# A minibinder on the ADAMTS16 peptidase domain

The surface covered by this 64-residue minibinder ran from the active-site cleft, across neighbouring loops, to a helical face. It belongs to the peptidase M12B domain of human ADAMTS16 (a disintegrin and metalloproteinase with thrombospondin motifs 16).

Target sequence: LNVETLVVVDKKMMQNHGHENITTYVLTILNMVSALFKDGTIGGNINIAIVGLILLEDEQPGLVISHHADHTLSSFCQWQSGLMGKDGTRHDHAILLTGLDICSWKNEPCDTLGFAPISGMCSKYRSCTINEDTGLGLAFTIAHESGHNFGMIHDGEGNMCKKSEGNIMSPTLAGRNGVFSWSPCSRQYLHKFLSTAQAICLADQP

Starting binder: QYYRKRNKSLEEVQKISRFLKGLAFRNIPMTPDERRALETFTRIFFRKNGFSEKEFKEFWKAVQ

All structures and outcomes here were computational predictions, and no affinity was measured. Each trial made substitutions in the current lead, the best binder up to that point.

## The binder's loops and second helix

Trial 1 made Ile28Met in the loop after the first helix. The starting binder had no reliable placement, so the isoleucine's contacts were unknown. The variant ranked worse. It could not be placed either, leaving the result unexplained.

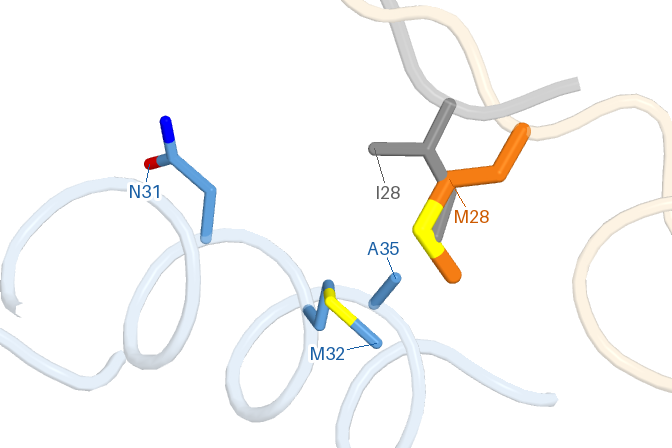
Ile28Met with target Asn31, Met32 and Ala35; close-ups show the old side chain in gray, the new in orange and target residues in blue. Only one of the repeated predictions is pictured each time, with dashes for its possible hydrogen bonds; some don't hold up in repeat predictions, and the text doesn't count them.

Trial 2 paired Tyr2His, in the N-terminal loop, with Leu23Ile, in the first helix, again with no known contacts. Predicted binding was essentially unchanged, and the placement stayed uncertain.

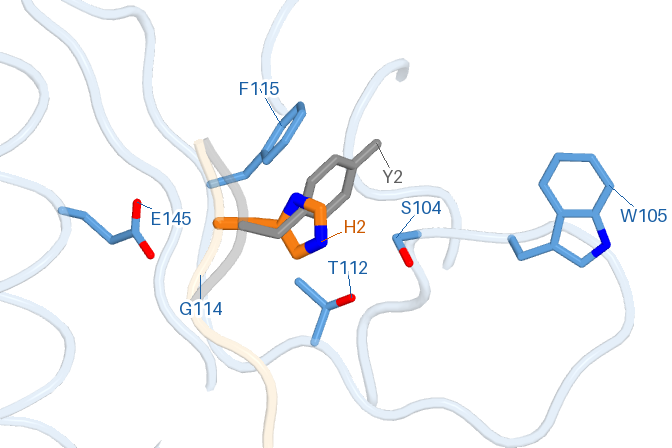
Tyr2His with target Ser104, Trp105, Thr112 and Phe115.

Trial 3 shortened two side chains whose partners were also unknown, through Arg6Gly in the N-terminal loop and Phe41Ala in the second helix. Predicted affinity rose, and this became the current lead. The binder now docked convincingly, with Ala41 against target Tyr25 and Gly6 grazing target Thr172. Less bulk may have let the helix approach, or glycine may have freed the loop; the two effects were not separated.

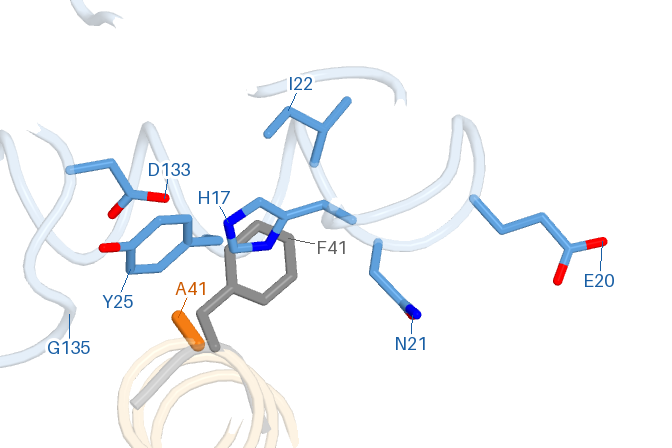
Phe41Ala with target Asn21, Tyr25 and Gly135.

## Along the binder's first helix

Trial 4 combined Lys5Ala, Leu23Ile and Lys61Glu. Lys5, in the N-terminal loop, had formed salt bridges with target Asp101 and Glu132 and lain against Asp111 and Leu113. Leu23 had touched target Phe140 and Phe180, while Lys61, in the third helix, had no regular partner. Predicted binding was greatly reduced. The binder no longer had a dependable position, plausibly because the salt bridges were gone, although any of the three substitutions could have contributed.

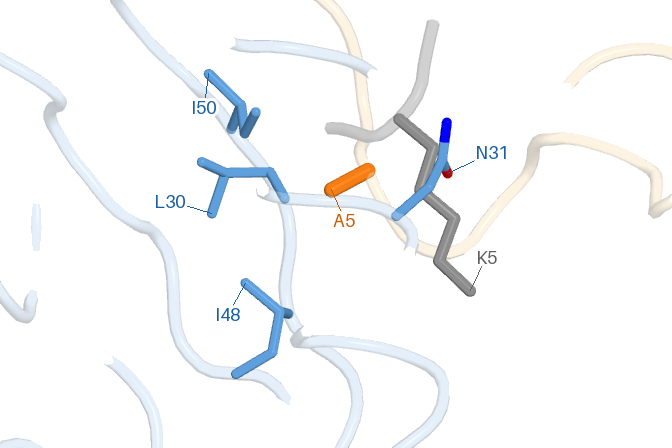
Lys5Ala, with the old binder overlaid on the new pose, and target Leu30, Asn31, Ile48 and Ile50.

Trial 5 made Ala24Tyr, at a first-helix position with no lasting target contact. This variant was expected to be a much stronger binder and was carried forward. Tyr24 lay against target Thr28 and Asn31, probably covering surface that alanine could not reach. The binder also shifted: its Lys8 and Glu12 engaged the target loop from Leu173 to Arg176, while its Leu23 left target Phe140.

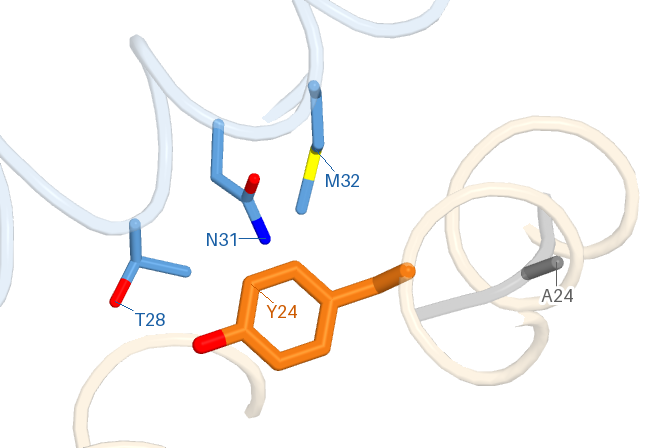
Ala24Tyr, with the old binder overlaid on the new pose, and target Thr28, Asn31 and Met32.

Trial 6 tested Lys21Leu, where the lysine likewise lacked a consistent partner. Predicted affinity held about level, and the current lead stayed. Leu21 reached target Leu136, but this extra hydrophobic contact apparently added little.

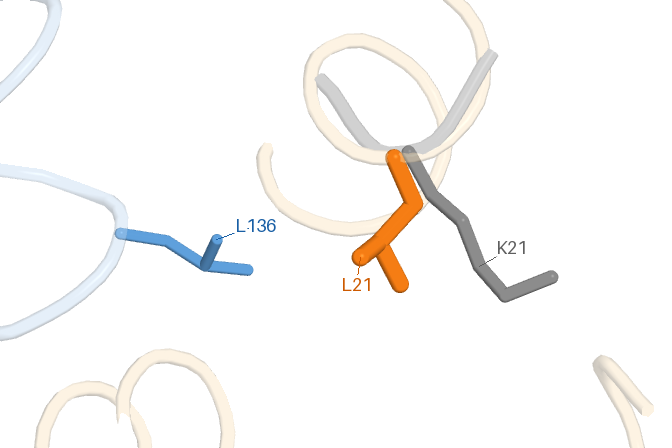
Lys21Leu with target Leu136.

Trial 7, Leu20Tyr, replaced a side chain nestled among target Met32, Leu136 and Phe140. The calculation strongly disfavored it. No trustworthy arrangement remained, suggesting that this nonpolar patch could not accommodate a larger ring carrying a hydroxyl.

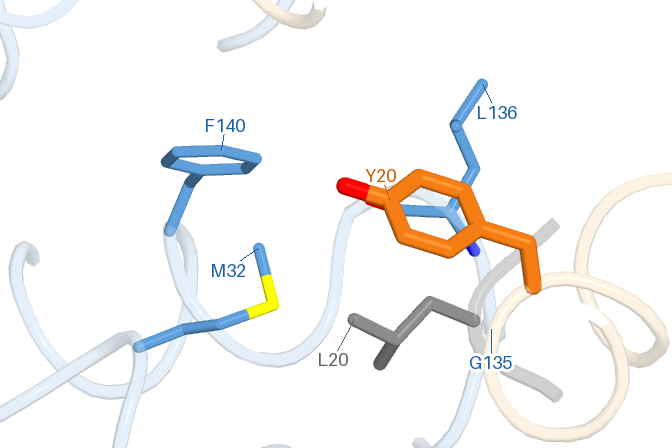
Leu20Tyr, with the old binder overlaid on the new pose, and target Met32, Leu136 and Phe140.

Trial 8 made Leu23Ile alone, where leucine now rested on target Ala35 and Leu36. It ranked about the same and was not kept. Isoleucine met the same two residues, so this site seemed indifferent to where the side chain branched.

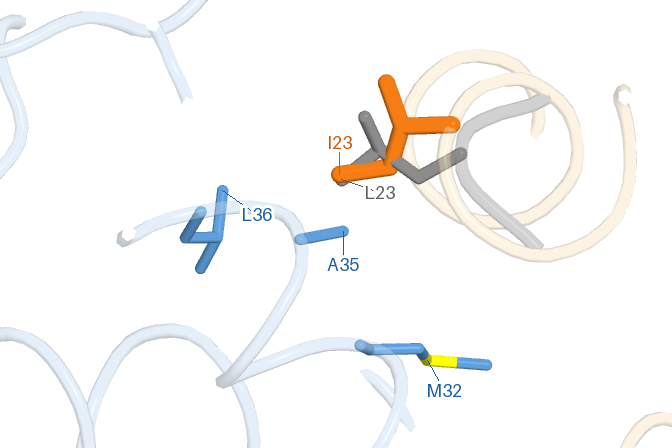
Leu23Ile with target Met32, Ala35 and Leu36.

## The cleft and the helical face

Trial 9 joined Lys5Asn to Ala37Trp. Lys5 had held a salt bridge to target Glu132 and hydrogen bonds to the backbone of Cys110 and Asp111; Ala37, in the binder's second helix, had sat against target Thr24 and Thr28. Predicted affinity fell sharply. In a shifted pose, Asn5 touched target Thr172, and Trp37 spread over target Glu20, Asn21, Thr24 and Tyr25. Lost charge, added bulk or both could have displaced the binder.

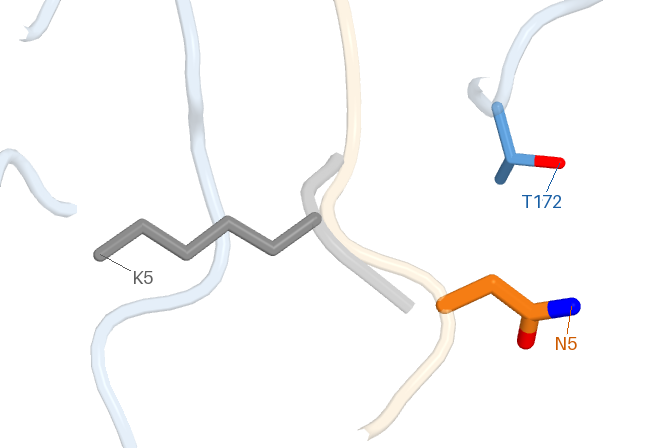
Lys5Asn, with the old binder overlaid on the new pose, and target Thr172.

Trial 10 brought together Gln1Thr, Glu12Asn and Leu38Ile. Gln1 had contacted target Ile118, His148, His154 and Glu157 in the cleft. Glu12, in the first helix, had met target Gly175 and Arg176, and Leu38, in the second, had brushed target Thr28, Met32 and Leu136. The calculation showed no real preference, so the current lead remained. Thr1 hydrogen-bonded to both histidines, Asn12 only skimmed target Gly175, and Ile38 settled on target Thr28. Gains and losses may have cancelled.

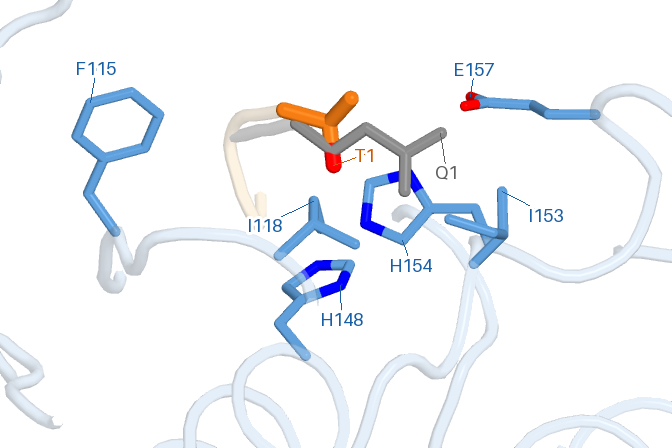
Gln1Thr with target Ile118, His148, His154 and Glu157.

Trial 11 combined Ile28Met with Asp33Glu and Glu34Val in the second helix. Ile28 had no persistent contact; Asp33 and Glu34 had lightly touched target Thr24, and Glu34 also Thr28. Predicted binding was slightly improved, and all three were carried forward. Met28 reached target Asn31 and binder Leu38 closed on target Thr28, while Glu33 and Val34 stayed peripheral. No single substitution could be credited, particularly as Ile28Met alone had ranked worse in the starting binder.

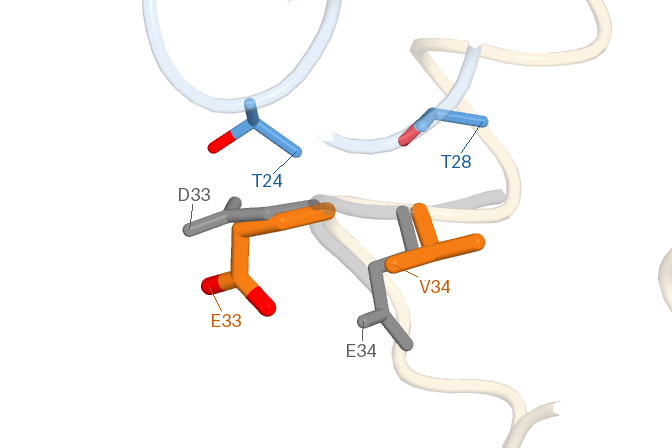
Glu34Val and Asp33Glu with target Thr24 and Thr28.

## The target's Leu173 loop and the adjoining patch

Trial 12 made Lys8Leu, Lys15Asp and Leu23Ile. Lys8, in the N-terminal loop, and Lys15, in the first helix, had hydrogen-bonded to the target backbone at Leu173 and Arg176, respectively; Leu23 had lain on target Ala35 and Leu36. The ranking hardly moved, and none was retained. Leu8 leaned on target Leu173 and Ala174, Asp15 grazed target Gly178 and Phe180, and Ile23 kept leucine's partners. Those hydrogen bonds seemed dispensable, or were offset by new packing.

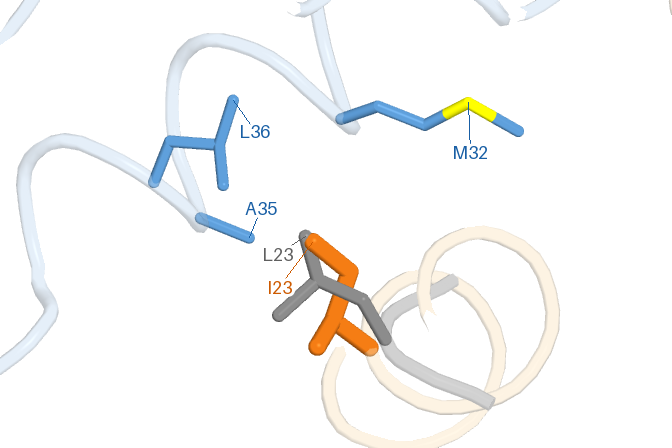
Leu23Ile with target Met32, Ala35 and Leu36.

Trial 13 paired Glu12His with Leu20Lys. Glu12 had engaged target Gly175 and Arg176, and Leu20 the target patch of Met32, Leu136 and Phe140. The result was expected to be a far weaker binder, and it could not be positioned with confidence. Putting a charge into that nonpolar patch was the likelier cause, consistent with Leu20Tyr, though His12 could not be excluded.

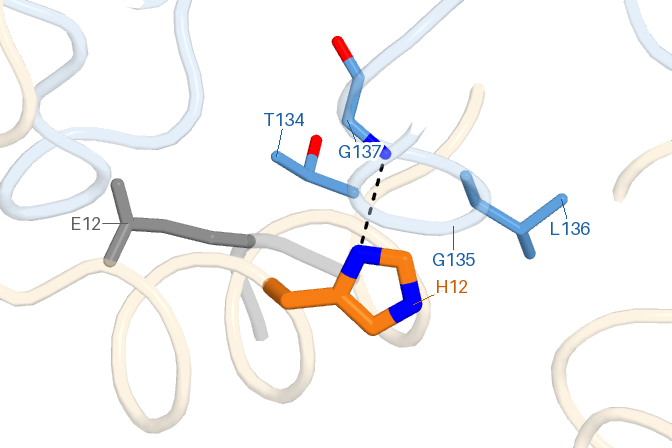
Glu12His, with the old binder overlaid on the new pose, and target Thr134, Gly135, Leu136 and Gly137.

## Around target Glu132

Trial 14 made Ala41Val and Lys48His in the second helix. Ala41 had fitted against target Tyr25, Gly135 and Leu136, with a backbone hydrogen bond to the last; Lys48 had formed salt bridges with target Asp101 and Glu132. Predicted binding was reduced. Val41 kept alanine's contacts and added target Ile29, whereas His48 lost both bridges and touched only target Thr134. The lost charge pairing was a likely cause, although valine may also have crowded a close fit.

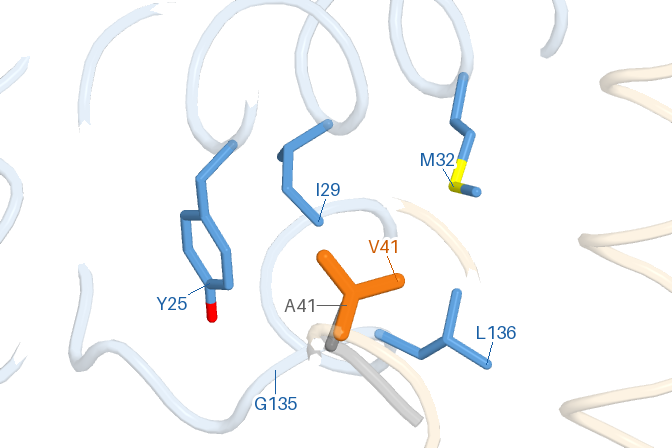
Ala41Val with target Tyr25, Ile29, Gly135 and Leu136.

Trial 15, Lys5Glu, reversed the charge of a residue that had paired with target Glu132 and lain along Asp111 and Leu113. It ranked far worse. Glu5 instead hydrogen-bonded to target Thr172, and binder Tyr2 lost target Asp70, Ser104 and Thr112. Repulsion from the acidic surface probably helped rearrange the loop.

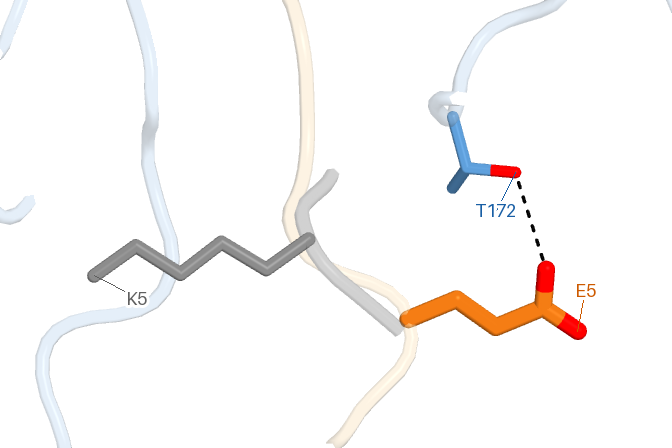
Lys5Glu, with the old binder overlaid on the new pose, and target Thr172.

Trial 16 made Lys5Ala alone, starting from the same lysine contacts. Predicted affinity fell steeply. Ala5 also ended up at target Thr172, and binder Tyr2 lost the same partners. Since a neutral residue was disfavored too, repulsion was unlikely to be the whole explanation: lysine's charge and reach appeared to anchor the loop.

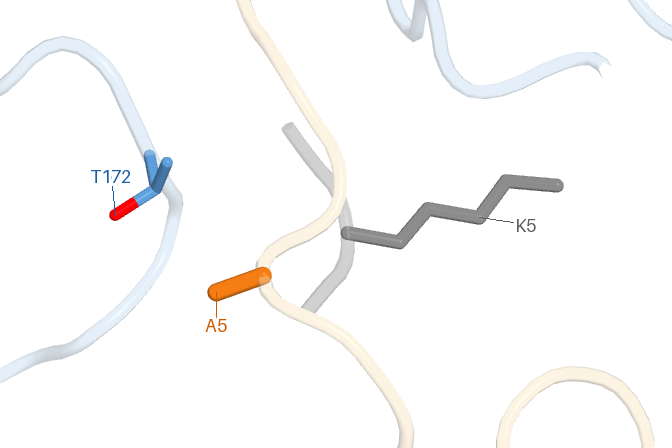
Lys5Ala, with the old binder overlaid on the new pose, and target Thr172.

## The whole interface

The best design came from trial 11 and ranked far better than the start. It carried Arg6Gly, Ala24Tyr, Ile28Met, Asp33Glu, Glu34Val and Phe41Ala.

Final binder: QYYRKGNKSLEEVQKISRFLKGLYFRNMPMTPEVRRALETATRIFFRKNGFSEKEFKEFWKAVQ

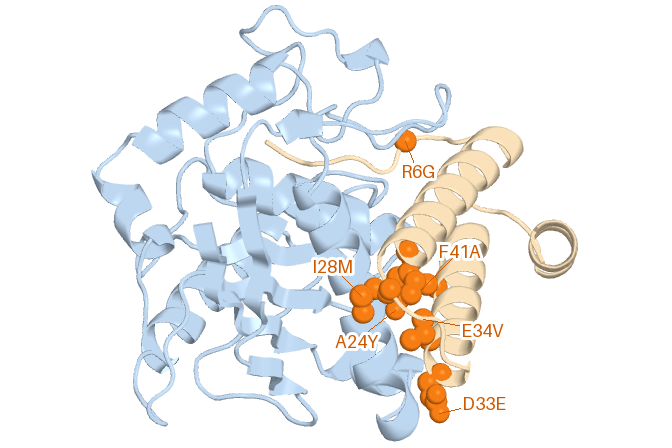
The final complex, with the target in pale blue, the binder in pale orange and side chains that differ from the start as orange spheres.

The predictions favored a binder that laid its N-terminal loop in the cleft, with backbone hydrogen bonds from Tyr3, Arg4 and Lys5, and a long, positive side chain at position 5 facing target Glu132. On the first helix, they favored leucine at 20 in the nonpolar patch, flanked by Ile16 and Phe19, and tyrosine at 24 against target Thr28 and Asn31. Position 23 accepted leucine or isoleucine. On the second helix, the evidence came only from combined substitutions, but pointed to small residues at 37 and 41 and lysine at 48.

Binder positions 1, 8, 15, 21 and 38 tolerated the changes tried. The choices to avoid, by these calculations, were replacing Lys5, putting a bulky polar or charged residue at 20 and, less certainly, enlarging the side chains where the second helix lay close against the target.